Client: What is the target?

Consultant: An SCP domain-containing protein from Bacteroidota, possibly just one domain of it.

Client: These are my sequences.

Target: MSELEKEVIYEVNLFRSDPSAYAEKYIAPLAQYYDKKILHYPGDKSIMTQEGVSALRECVRFLKNASPAPIVYPDKLLTKAANDHQKDQSKTGRTGHIGKDRSDSKARIERYGKWQVRIAENIAYGNTSARQIVIFLLIDDGVKNRGHRANLLQADFKKIGVACGTHPRYSTMCVMDFAGGMENQ

Starting binder, a 67-residue minibinder: DDDAELDELIRLFREHGVPLDPAVLHAMKRNGTLSVERERLPDGSTRVTLSYTLDDNFVAVRITVPP

Where is the site?

Consultant: The binder's third strand pairs with the target strand running through V117 to E121, with target helices and loops alongside. All structures and binding effects here are computed estimates, untested by experiment.

Client: Binder V61, on that third strand, rests against target R118. Would the V61Y mutant outcompete the starting design?

Consultant: No, it is predicted to lose. No reliable bound arrangement emerges, so poor room for the ring is only a guess.

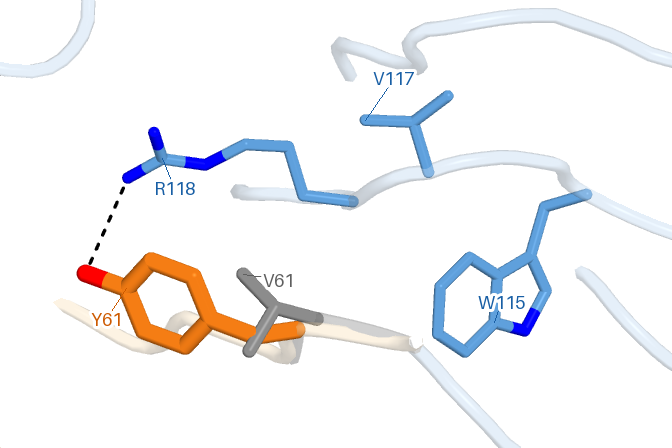
V61Y near target W115, V117 and R118, with the old side chain gray, the new one orange and target residues blue. Only one of the repeated predictions is pictured each time, with dashes for its possible hydrogen bonds; some don't hold up in repeat predictions, and the text doesn't count them.

Client: Binder R62 forms a salt bridge with target E110, lies near the like-charged K106, touches W115 and pairs backbones with V117. Is R62S worth it?

Consultant: Not for binding; no change is expected, so the starting design stays. Serine keeps the W115 and V117 contacts, and binder R47 gains a hydrogen bond to W115's backbone. Losing both attraction and repulsion may roughly balance out.

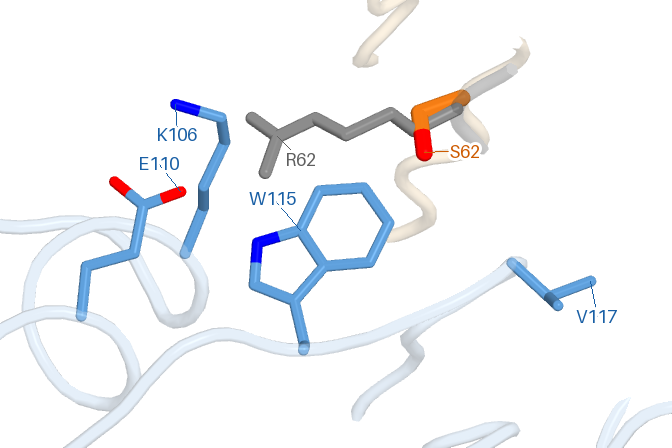
R62S near target K106, E110, W115 and V117.

Client: Binder F58 leans on target D104 and K106 and pairs backbones with E121. What would you anticipate from F58E?

Consultant: A predicted improvement, making this the best design so far. Glutamate touches target H97 and hydrogen-bonds to S105's side chain and backbone, despite the acidic D104 and E121 nearby. This polar spot may be a poor home for an aromatic ring.

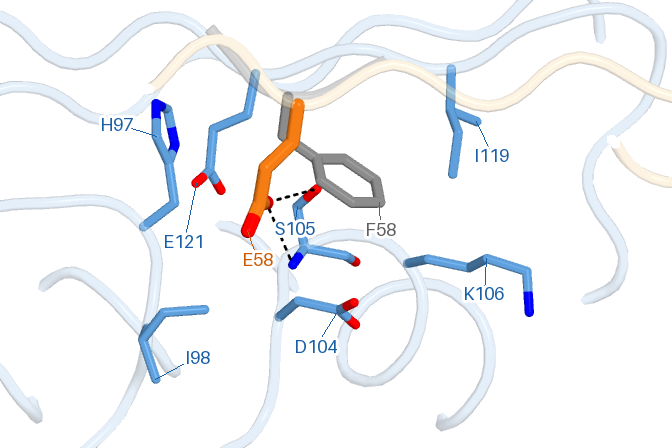
F58E near target H97, D104, S105, K106 and E121.

Client: Binder V59 only grazes target R118, I119, A120 and N151. Does V59K undermine the best design so far?

Consultant: Yes, weaker binding is predicted. Lysine hydrogen-bonds to target N151, and binder D55 to target N145, but binder P19 loses its backbone bond to R118. The long, charged chain may unsettle the neighboring fit.

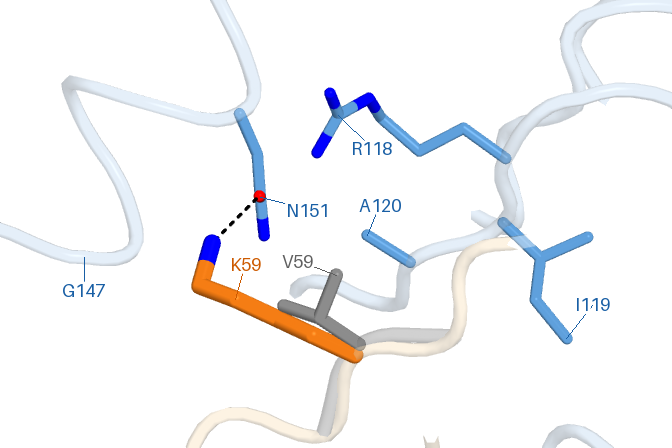
V59K near target R118, I119, A120 and N151.

Client: Binder A60 nestles against target W115 and I119, pairing backbones with the latter. Assuming A60I, is binding predicted to drop?

Consultant: Yes, sharply, and the model finds no convincing complex. A branched side chain probably cannot fit where the strands pair so closely.

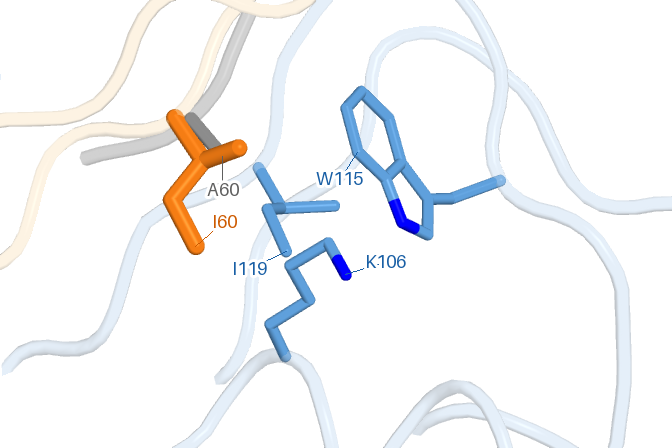
A60I near target W115 and I119.

Client: Binder E58 touches target H97 and bonds to S105. Would E58A outcompete the best design so far?

Consultant: Plausibly not; they look evenly matched in the predictions, so E58 stays. Alanine scarcely reaches the target, while binder N57 trades contact with target G147 for a hydrogen bond to N122. The S105 bonds thus seem dispensable, and the earlier gain may owe much to removing phenylalanine.

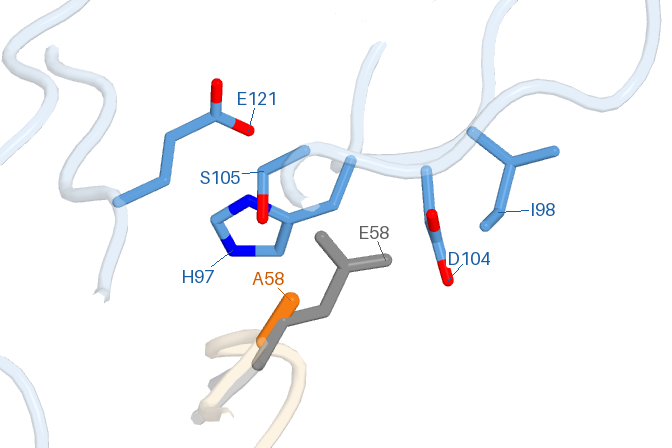
E58A near target H97, D104, S105 and E121.

Client: Binder V18, in a loop, contacts target V117. Is V18Y worth trying?

Consultant: Probably not; binding is predicted to fall. Tyrosine reaches both V117 and target D156, but binder P19 loses its backbone bond to R118. The ring may be too bulky for this loop.

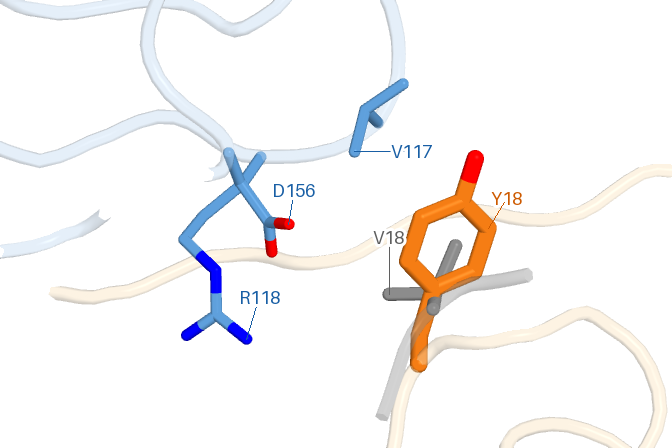
V18Y near target V117, R118 and D156.

Client: Binder P22, in the second helix, has no lasting target contact. What do you expect from P22S?

Consultant: Better predicted binding, so it joins F58E in the best design so far. Serine makes no lasting contact either, leaving the gain unexplained by the interface. Replacing a rigid proline might let the binder settle differently.

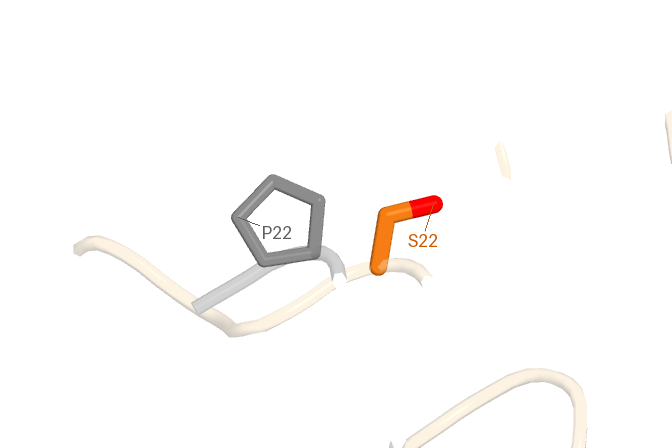
P22S, with no target residue close enough to draw.

Client: Binder R62 still pairs with target E110 and V117, and now also bonds to W115's backbone. Does R62K undermine the design?

Consultant: Yes, severely, according to the prediction. Lysine keeps the W115 and V117 contacts but loses the E110 salt bridge. Serine lost that bridge harmlessly in an earlier design, so perhaps the trouble is retaining a positive charge without its partner.

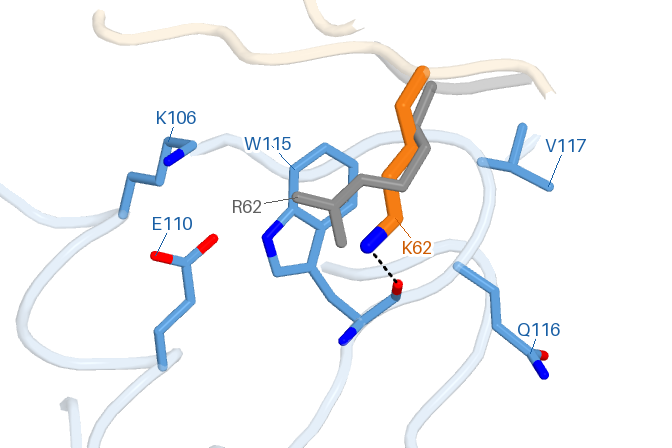
R62K near target K106, E110, W115 and V117.

Client: Binder N57 sits against target G147 and hydrogen-bonds to N151. With N57Q, is binding predicted to drop?

Consultant: Yes, steeply. Glutamine still touches G147 but bonds to target H148 instead of N151. Its extra carbon probably puts the amide out of position.

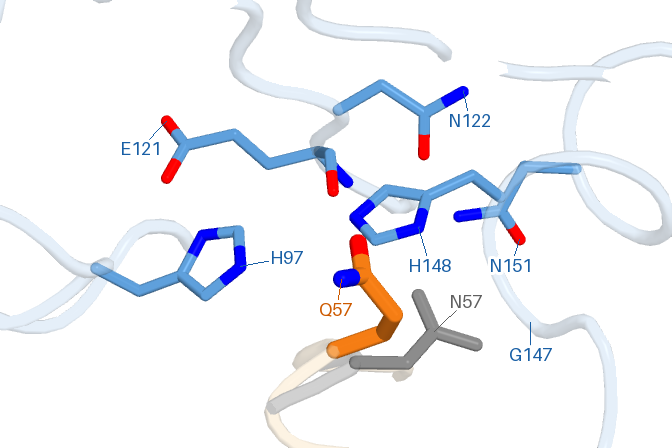
N57Q near target G147, H148 and N151.

Client: Would N57L, replacing that same N151 partner, outcompete the best design so far?

Consultant: No, it is predicted to lose. Leucine lies against target H97, G147 and H148, but its side chain cannot hydrogen-bond, and binder D56 loses its backbone bond to H97. Both mutants suggest a need for asparagine's short polar reach.

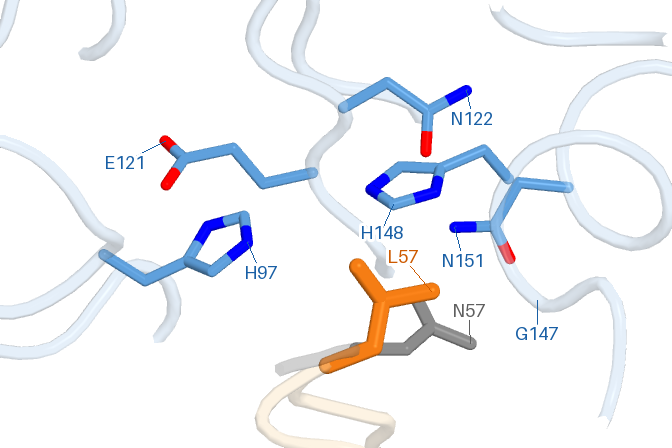
N57L near target H97, G147, H148 and N151.

Client: With P22S in place, binder V18 only brushes target V117, R118 and D156. Is V18Y worth it now?

Consultant: Probably not; a fall in binding is again predicted. Tyrosine meets V117 and D156 as before, with no contact lost elsewhere this time, so the contacts don't explain the decline.

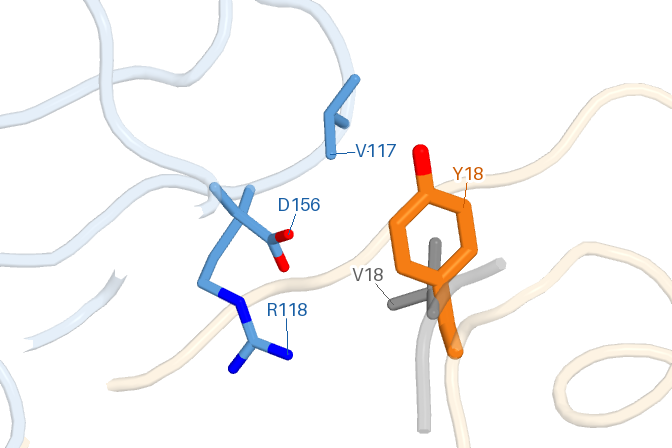
V18Y in the P22S design, near target V117, R118 and D156.

Client: And what would you anticipate from V18L at that lightly touching position?

Consultant: A predicted gain, and it is carried forward with F58E and P22S. Leucine settles against target V117, probably offering more hydrophobic reach than valine without tyrosine's bulk.

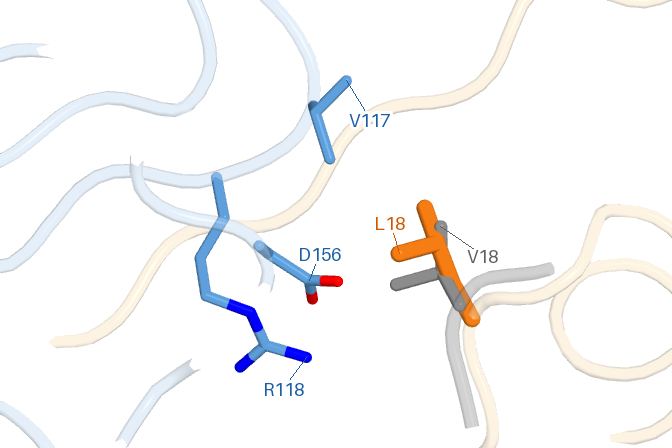
V18L near target V117, R118 and D156.

Client: Binder E37, on the first strand, forms a salt bridge with target K106. Does E37F undermine the best design so far?

Consultant: Yes, a large loss is predicted. Phenylalanine finds no stable target contact, and binder L54 loses its backbone bond to target N145. The lysine seems to need an acidic partner here.

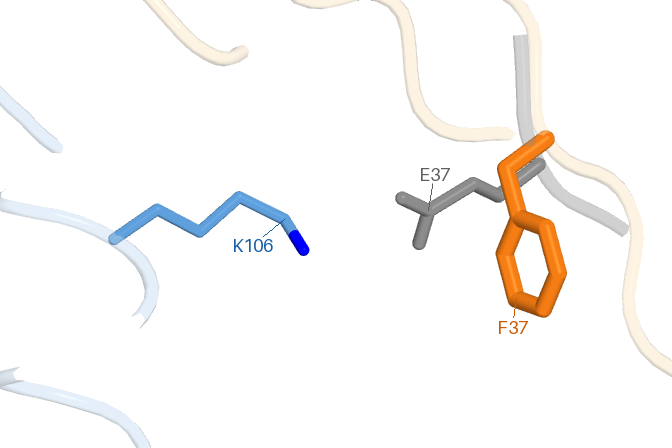
E37F near target K106.

Client: Binder S51, on the second strand, just skims target K106. Assuming S51D, is binding predicted to drop?

Consultant: Yes, by a lot. Aspartate touches K106 without forming a salt bridge, while binder L54 and N57 lose their hydrogen bonds to target N145 and N151. The added charge may shift the binder out of place.

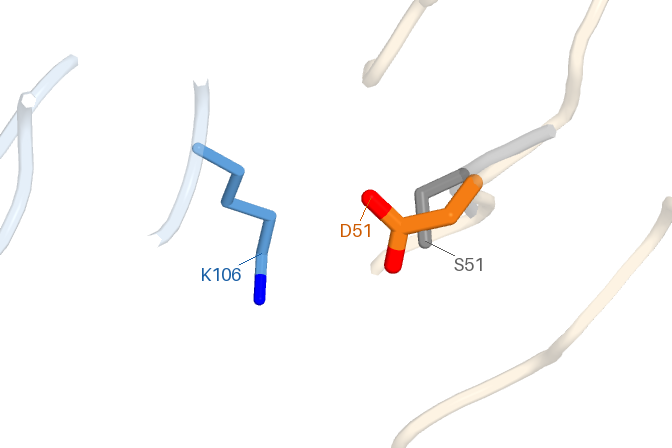
S51D near target K106.

Client: Binder E58 still contacts target H97 and S105, close to D104 and E121. Would E58D outcompete the best design so far?

Consultant: No, it is predicted to lose heavily. Aspartate keeps those contacts and adds backbone pairing with E121, but binder L54's bond to target N145 disappears. Since alanine was tolerated, the cost may come from holding a charge on a shorter chain among target acids.

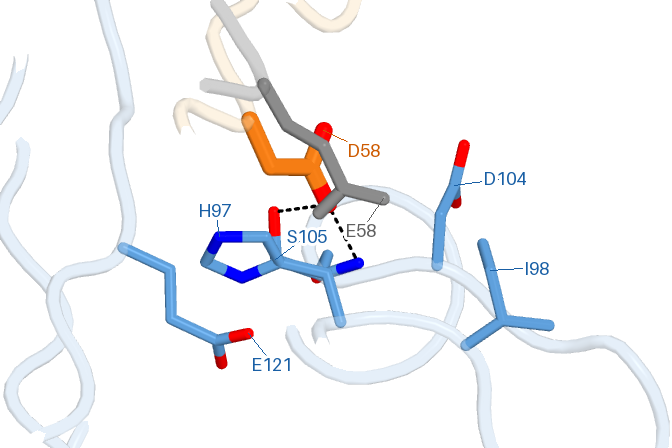
E58D near target H97, D104, S105 and E121.

Client: Binder V61 still rests on target R118. Is V61Y worth it in this design?

Consultant: Probably not; binding is predicted to fall a long way. Tyrosine touches and hydrogen-bonds to R118, but binder L54 loses its bond to target N145. Accommodating the ring may disturb the wider fit.

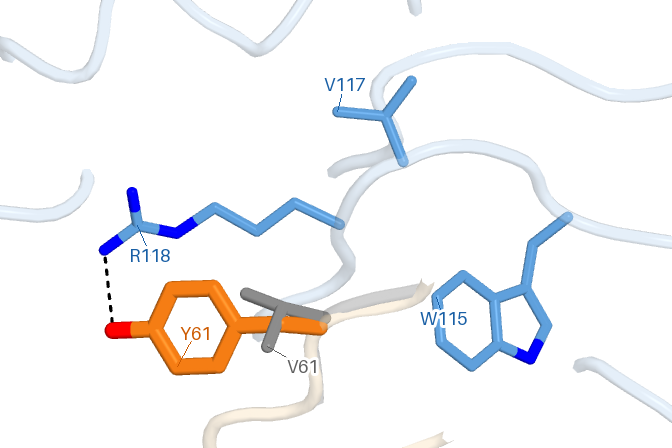
V61Y in the V18L/P22S/F58E design, near target W115, V117 and R118.

Client: Binder T49, on the second strand, lies against target W115. What would you anticipate from T49F?

Consultant: A steep predicted decline, with no trustworthy bound structure. Phenylalanine may simply crowd the tryptophan.

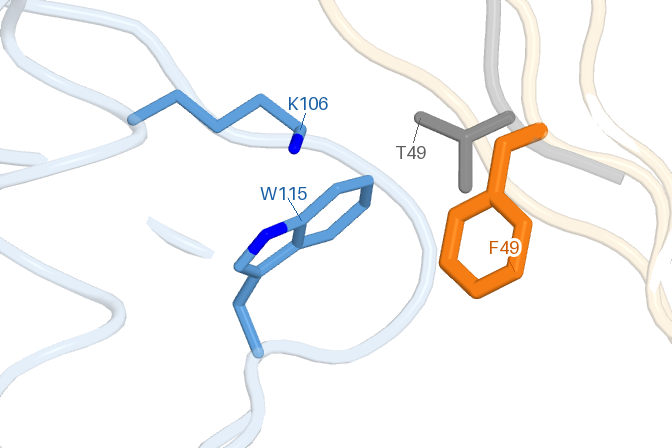
T49F near target K106 and W115.

Client: Which design is best overall?

Consultant: V18L/P22S/F58E, which has a confidently modeled interface and is predicted to bind far better than the starting design.

Its sequence: DDDAELDELIRLFREHGLPLDSAVLHAMKRNGTLSVERERLPDGSTRVTLSYTLDDNEVAVRITVPP

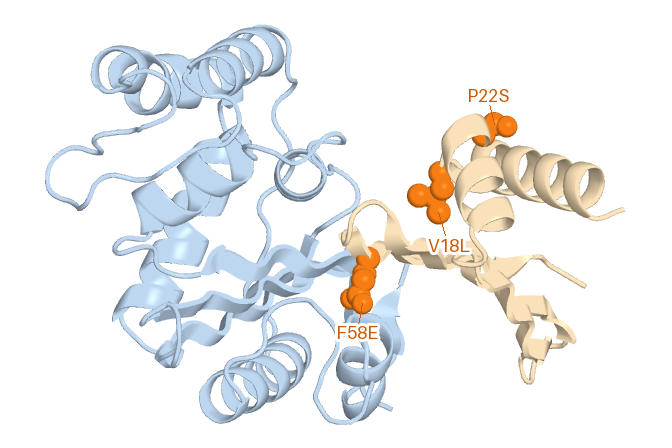
The final complex, with the target pale blue, the binder pale orange and the changed side chains as orange spheres.

Client: So what does this target want from a binder?

Consultant: The predictions favor close strand pairing, with binder positions 60 and 62 bonded to the backbones of target I119 and V117. Compact side chains suit this region: binder A60 and T49 against target W115, and V61 against R118. Around it, they favor binder L18 on target V117, E37 opposite K106, and N57 reaching N151. Binder position 58 accepts glutamate or alanine, 62 accepts arginine or serine, and 22 prefers serine to proline.

On the binder, they disfavor aromatic rings at 18, 37, 49, 58 and 61, extra bulk at 60, lysine at 59 or 62, aspartate at 51 or 58, and glutamine or leucine at 57. Several disfavored mutants gain a local contact while losing a backbone bond elsewhere, often binder L54's to target N145, so judge each substitution by the whole interface.